The target is 4a-hydroxytetrahydrobiopterin dehydratase from Enterovirga, or possibly one domain of it.

Target sequence: MTRLTDDAIEAALVRLPGWHRDGEAIVRIVALKGFMRPLLLANAIGHLADQADHHPELTVAWGSLTIRLWTHVAGGLTQRDFDLAERIDRIVDVPR

Starting binder sequence: SLEKALKQTKSDLKDIKEFLQDLFQTAKHIARKYKKAKKEGASEEEIEKIKNEYKEMKSIFNFMLELFFEIKEYYKEIKEKLGQ

All structures and binding outcomes here are computed predictions, and none has been checked by experiment.

## Variant 1

What does Ile16Val + Phe19Tyr + Gln25Asn do to predicted affinity? In the binder's first helix, Ile16 touches the target's Leu40, Phe19 its Leu40, Leu41 and Ala44, and Gln25 its Val94.

Result: Predicted affinity falls sharply, so the starting binder remains the working design. Val16 and Tyr19 keep those partners, but Asn25 loses Val94 and only grazes target Pro95. Tyr19 hydrogen-bonds to the target's Ile91 backbone, yet its hydroxyl may be costly in such hydrophobic surroundings.

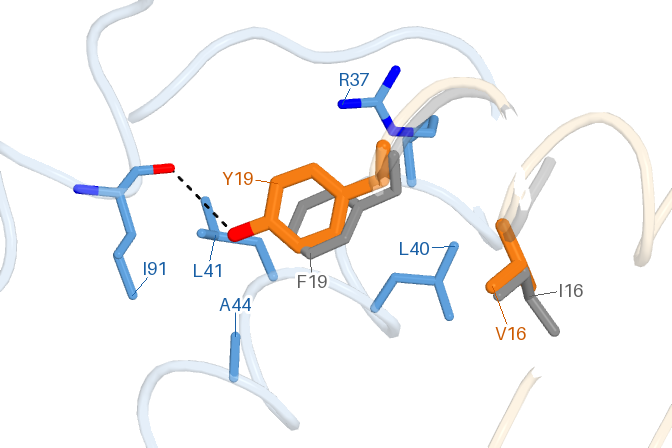
Phe19Tyr and Ile16Val near target Arg37, Leu40, Leu41, Ala44 and Ile91, with old side chains gray, new ones orange and target residues blue. In every panel, a dashed line is a polar contact in that particular model; the text goes by what most predictions agree on, which may be fewer bonds.

## Variant 2

Is the interaction likely to be reinforced by Glu53Ile + Phe63Leu + Leu67Asn? In the second helix, Glu53 forms a salt bridge with the target's Arg90, Phe63 lies against its Asn43 and His47, and Leu67 brushes its Leu40.

Result: No, it is likely undermined. Ile53 still touches Arg90 but cannot pair with its charge, a plausible cost. Leu63 keeps both partners with a smaller surface, and Asn67 hydrogen-bonds to Asn43.

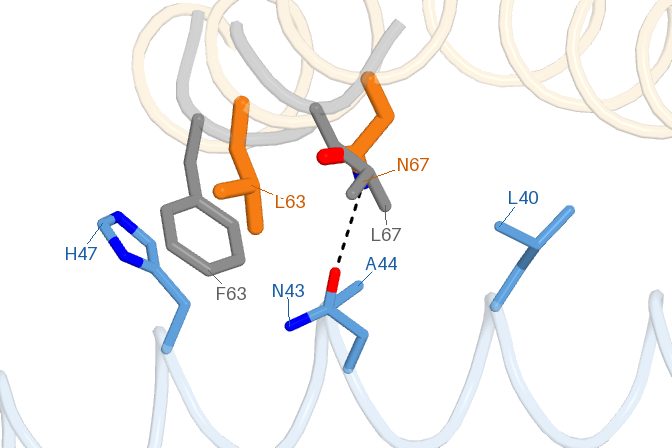
Phe63Leu and Leu67Asn beside target Leu40, Asn43, Ala44 and His47.

## Variant 3

What does Ala5Lys + Ala42Lys do to the binder's modelled affinity? Neither Ala5, in the first helix, nor Ala42, in the loop, makes steady contact with the target.

Result: Nothing meaningful; modelled affinity holds steady and the working design stays. Neither lysine engages the target, which probably explains the tolerance.

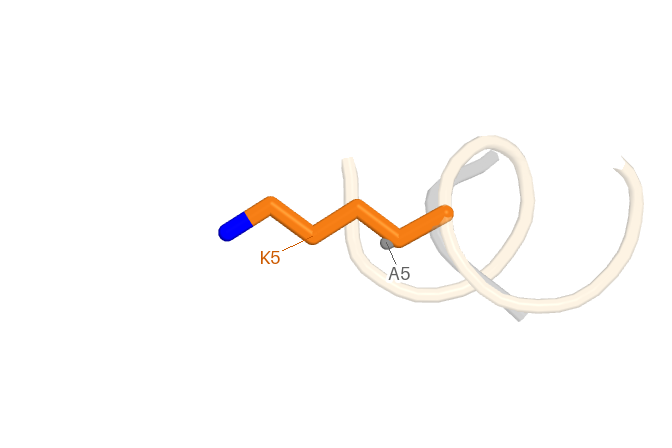
Ala5Lys, with no target residue close enough to draw.

## Variant 4

How does Asp12Asn + Lys58Leu + Met64Ile affect predicted binding strength? Asp12 touches the target's Met36, Lys58 has no steady partner, and Met64 lies across its Leu40, Asn43 and Ala44.

Result: Predicted strength is essentially unaffected, and nothing is carried forward. Asn12 keeps Met36, Leu58 stays out of contact, and Ile64 retains only Ala44. Methionine's full reach seems dispensable.

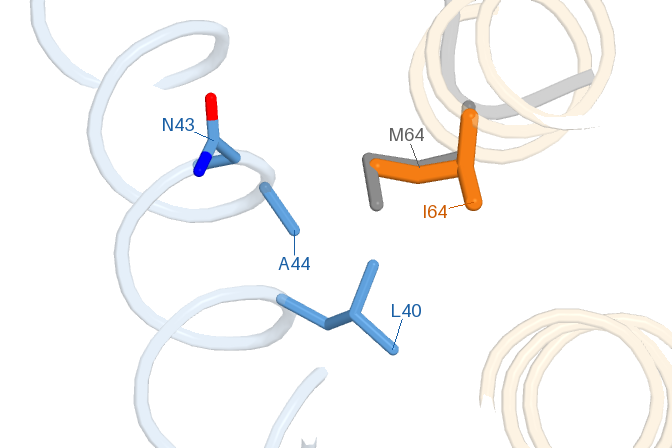
Met64Ile beside target Leu40, Asn43 and Ala44.

## Variant 5

Can Glu53Arg + Ser59Thr be expected to benefit engagement of the target? Glu53 pairs with the target's Arg90, and Ser59 hydrogen-bonds to its His47.

Result: No, it is predicted to be detrimental. Arg53 puts a positive charge next to Arg90, probably trading attraction for repulsion. Thr59 also loses the hydrogen bond, so either replacement could be responsible.

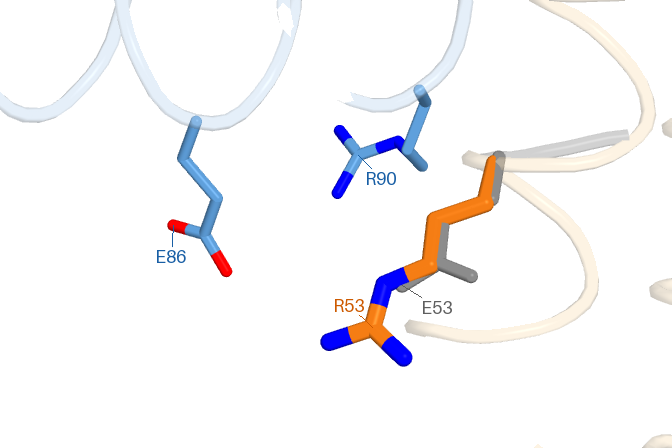
Glu53Arg near target Glu86 and Arg90.

## Variant 6

What happens to predicted affinity with Ser11Glu + Asp12Asn + Ile16Ala? Ser11 has no steady partner, Asp12 touches the target's Met36, and Ile16 its Leu40.

Result: Predicted affinity rises, and this becomes the working design. Glu11 makes no steady contact, Asn12 and Ala16 keep their partners, and binder Leu67 now meets target Asn43. The smaller alanine may let the helices settle more closely on the target, but no replacement is tested alone.

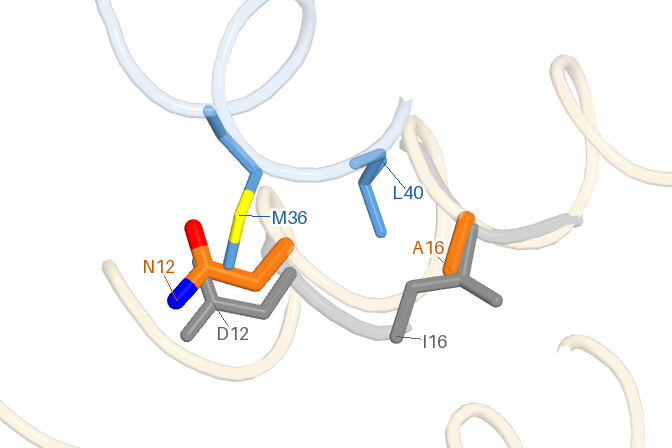
Ile16Ala and Asp12Asn beside target Met36 and Leu40.

## Variant 7

Is Glu56Gly + Phe63Tyr + Met64Leu likely to reinforce the interaction? Glu56 touches the target's Leu48 and forms salt bridges with its Arg87 and Arg90. Phe63 covers its Asn43 and His47, and Met64 its Leu40, Asn43 and Ala44.

Result: No, it is likely undermined severely. Gly56 loses both salt bridges, and glycine may also loosen the helix. Tyr63 keeps its partners, Leu64 loses Leu40, and binder Met57 loses contact with target Arg90 and Ile91.

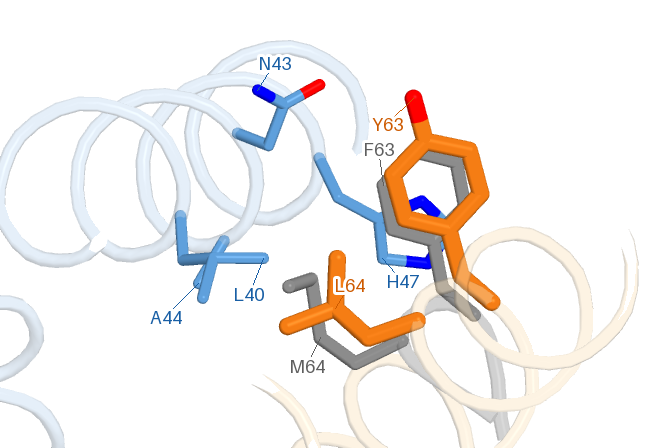
Met64Leu and Phe63Tyr beside target Leu40, Asn43, Ala44 and His47.

## Variant 8

What does Asn12Ser + Ile60Gln do to computed affinity? Asn12 touches the target's Met36, while Ile60 sits among its Ala44, His47 and Ile91.

Result: It lowers computed affinity greatly. Ser12 keeps Met36. Gln60 loses His47 but still touches Ala44 and Ile91 and hydrogen-bonds to the Ala44 backbone. That bond probably cannot repay placing a polar amide in a largely hydrophobic site.

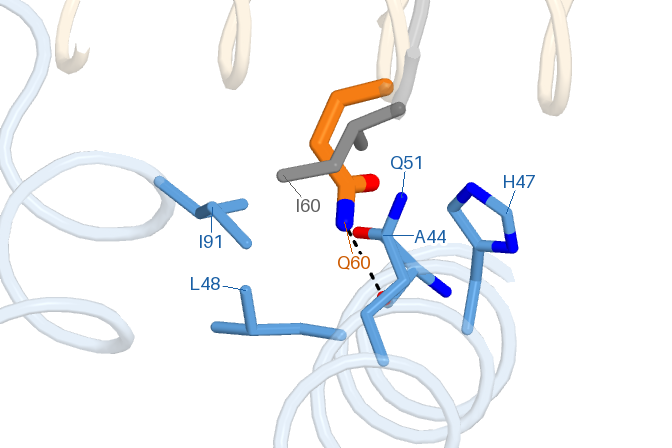
Ile60Gln among target Ala44, His47, Leu48, Gln51 and Ile91.

## Variant 9

What is the impact of Asn12Pro + Phe19Tyr + Phe63Glu on predicted binding strength? Asn12 touches the target's Met36, Phe19 its Leu40, Leu41 and Ala44, and Phe63 its Asn43 and His47.

Result: Predicted strength drops steeply. The binder cannot be placed reliably, so new contacts are unknown. Proline may disrupt the first helix, while the other replacements make two hydrophobic contact residues more polar.

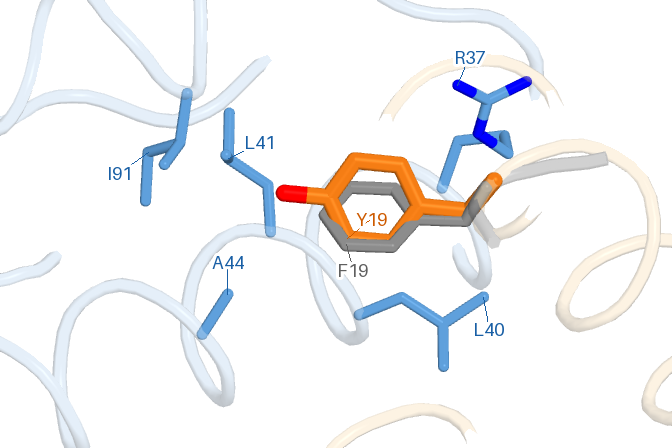
Phe19Tyr with target Arg37, Leu40, Leu41, Ala44 and Ile91.

## Variant 10

Should Glu18Lys + Glu53Tyr + Ile60Trp be expected to help engagement? Glu18 pairs with the target's Arg37 and Glu53 with its Arg90, while Ile60 touches its Ala44, His47 and Ile91.

Result: No, it is predicted to be highly detrimental. Both salt bridges disappear. Trp60 reaches target Leu48 and Arg90, but binder Asp15, Asp22 and Gln25 lose contacts, suggesting that the bulky ring displaces the first helix.

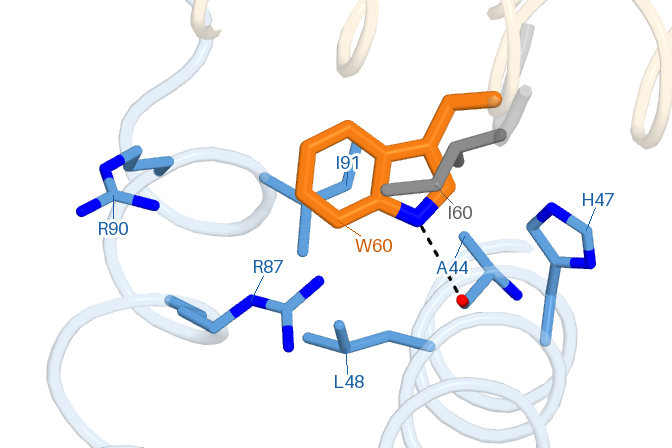
Ile60Trp among target Ala44, His47, Leu48, Arg87, Arg90 and Ile91.

## Variant 11

What does Asp15Asn + Glu56Arg + Met64Phe do to predicted affinity? Asp15 touches the target's Met36 and pairs with its Arg37. Glu56 pairs with its Arg87 and Arg90, and Met64 covers its Leu40, Asn43 and Ala44.

Result: Predicted affinity falls a long way, and the binder docks differently. Asn15 now meets target Arg90, Arg56 hydrogen-bonds to Asn43, and Phe64 touches Ala44, Ile91 and Val94. Removing two acids that faced arginines, and making one of them positive, probably disfavors the original arrangement.

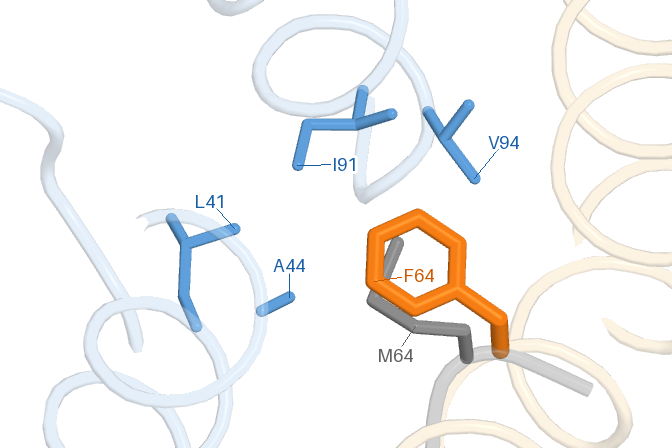
Met64Phe near target Leu41, Ala44, Ile91 and Val94, with the earlier binder superimposed on the variant.

## Variant 12

Is the interaction likely to be strengthened by Ala16Ser + Phe19Met + Ser59Arg? Ala16 touches the target's Leu40, Phe19 its Leu40, Leu41 and Ala44, and Ser59 hydrogen-bonds to its His47.

Result: No, it is likely much weakened. Ser16 keeps Leu40, Met19 loses Ala44, and Arg59 only skims target His47 and Gln51. Methionine may fill the site less well than a flat ring, though the lost hydrogen bond could matter too.

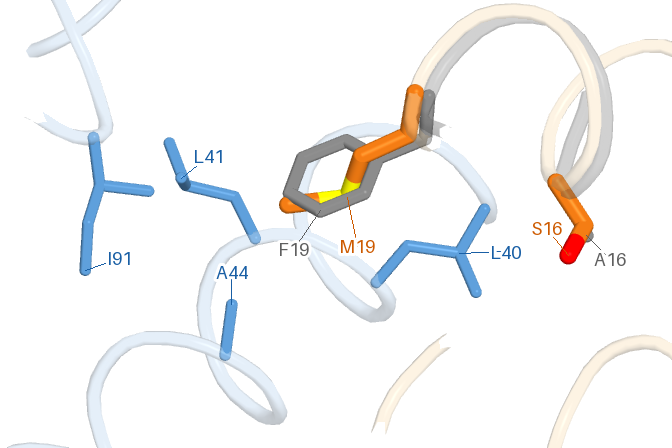
Phe19Met and Ala16Ser with target Leu40, Leu41, Ala44 and Ile91.

## Variant 13

How does modelled affinity respond to Phe19Tyr + Ile60Lys? Both original residues touch the target's Ala44, with Phe19 also on its Leu40 and Leu41, and Ile60 on its His47 and Ile91.

Result: Modelled affinity is far lower, and no trustworthy placement emerges. Burying a hydroxyl and a charge in the same hydrophobic patch is a likely cause.

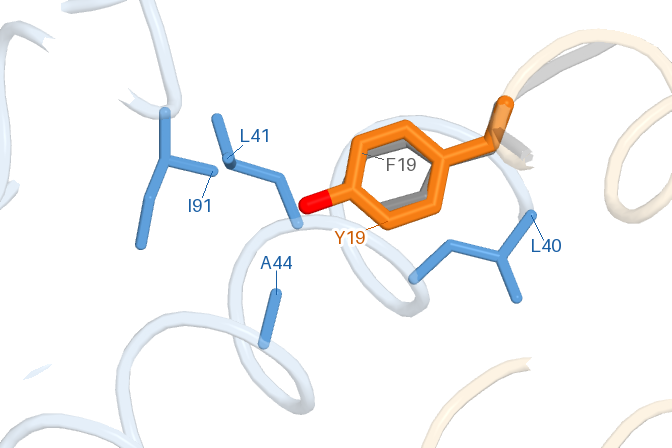
Phe19Tyr near target Leu40, Leu41, Ala44 and Ile91, with the variant superimposed on the earlier design.

## Variant 14

What does Thr26Glu + Ile60Asn mean for predicted binding strength? Thr26 rests on the target's Pro95, and Ile60 on its Ala44, His47 and Ile91.

Result: Predicted strength decreases greatly, again with the binder's position uncertain. Asn60 fits the pattern of polar residues faring poorly here, although Glu26 may contribute.

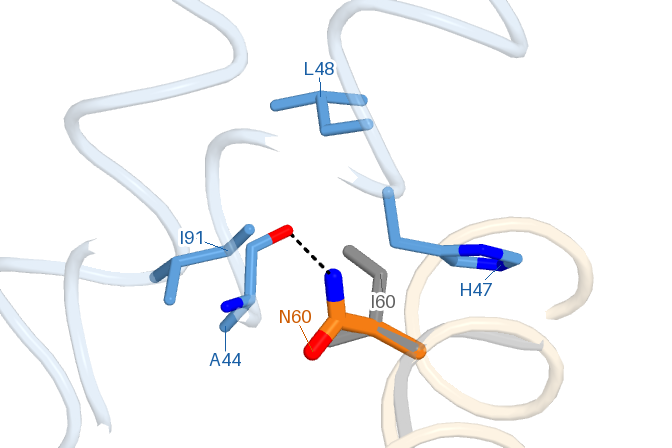
Ile60Asn with target Ala44, His47, Leu48 and Ile91.

## Variant 15

Can Asp22Glu + Met64Ile be regarded as beneficial for predicted engagement? Asp22 touches the target's Val94, and Met64 its Leu40, Asn43 and Ala44.

Result: No, it is predicted to be inconsequential, and the working design stays. Ile64 loses only Leu40. Glu22 keeps Val94 and pairs with target Arg37, while binder Glu18 gains a salt bridge to target Lys33. Binder Asp15 loses its bridge to Arg37 and Gln25 leaves Val94, so gains and losses may cancel.

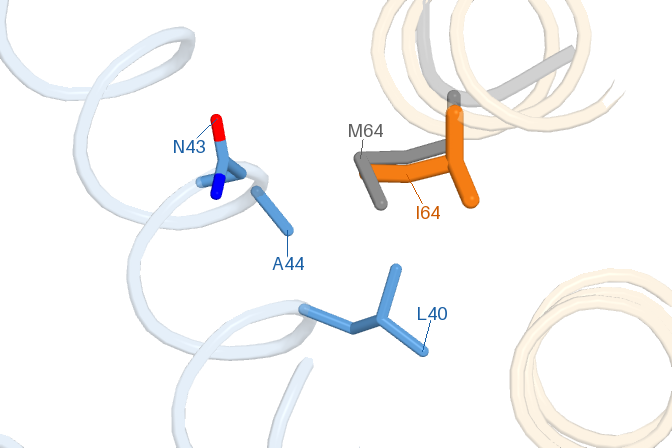
Met64Ile next to target Leu40, Asn43 and Ala44.

## Variant 16

What does Gln25Met + Glu56Trp do to predicted affinity? Gln25 touches the target's Val94, and Glu56 touches its Leu48 and pairs with its Arg87 and Arg90.

Result: It lowers predicted affinity sharply. Met25 makes only glancing contact with the target. Trp56 lies against all three of the glutamate's partners but forms no salt bridges, suggesting that contact alone cannot substitute for negative charge.

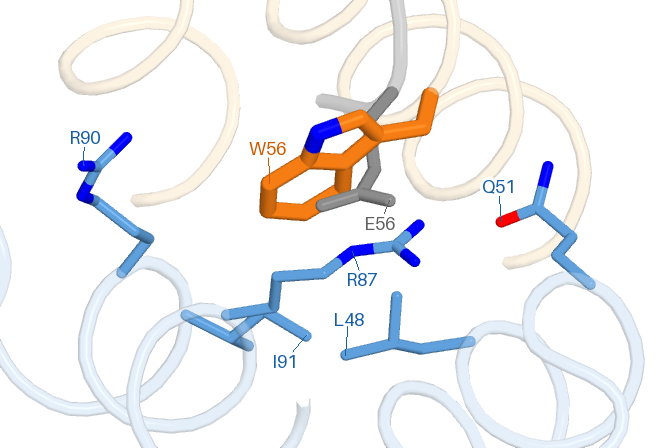
Glu56Trp among target Leu48, Gln51, Arg87, Arg90 and Ile91.

## Variant 17

Is Leu67Ile + Tyr74Lys likely to reinforce the interaction? Leu67 touches the target's Asn43, and Tyr74, farther along the second helix, has no steady partner.

Result: Yes, it is likely reinforced, and both replacements are carried forward. Ile67 still touches Asn43 and Lys74 makes no steady contact, so these contacts do not explain the gain.

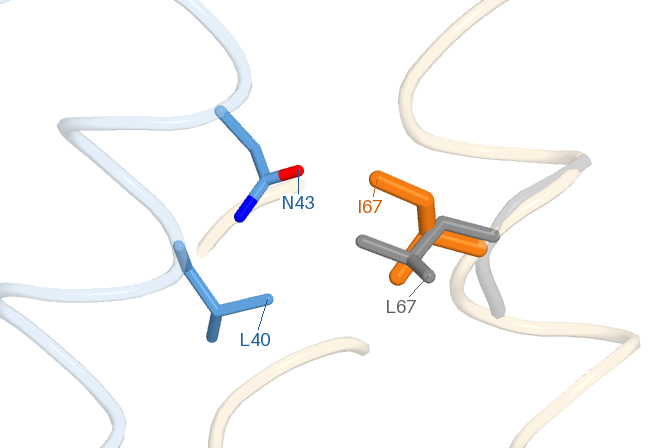
Leu67Ile beside target Leu40 and Asn43.

## What the target wants

Variant 17 is the best design overall, carrying Ser11Glu + Asp12Asn + Ile16Ala + Leu67Ile + Tyr74Lys. It is predicted to bind far better than the starting binder, with a confidently modelled interface.

Final binder sequence: SLEKALKQTKENLKDAKEFLQDLFQTAKHIARKYKKAKKEGASEEEIEKIKNEYKEMKSIFNFMLEIFFEIKEKYKEIKEKLGQ

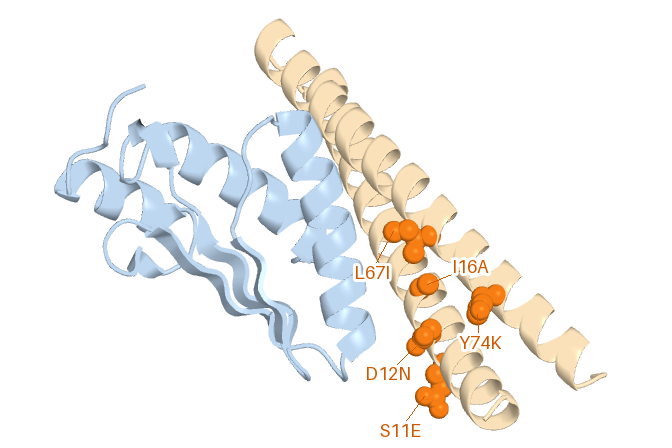
The final complex, with the target pale blue, the binder pale orange and side chains that differ from the start shown as orange spheres.

Because replacements always came in groups, the lessons for single positions are inferences. The predictions favor a hydrophobic center, with binder Phe19 and Ile60 covering the target's Leu40, Leu41, Ala44 and Ile91. Every variant that changes either fares far worse, whether the newcomer is polar, charged, bulkier or more flexible. Nearby, they favor a small Ala16 against target Leu40, and Phe63 and Ile67 against target Asn43. Binder position 64 accepts methionine or isoleucine.

Around this center, the predictions favor acids facing the target's arginines: Asp15 and Glu18 for Arg37, Glu53 for Arg90, and Glu56 for Arg87 and Arg90. They also favor a small hydrogen-bonding Ser59 by target His47 and Gln51, and retaining Gln25, which in the final design touches target Val94 and bonds to the Arg96 backbone.

They disfavor removing or reversing those negative charges, putting glycine or proline into the contacting helices, and giving up a snug hydrophobic fit at position 19 or 60 for an extra hydrogen bond.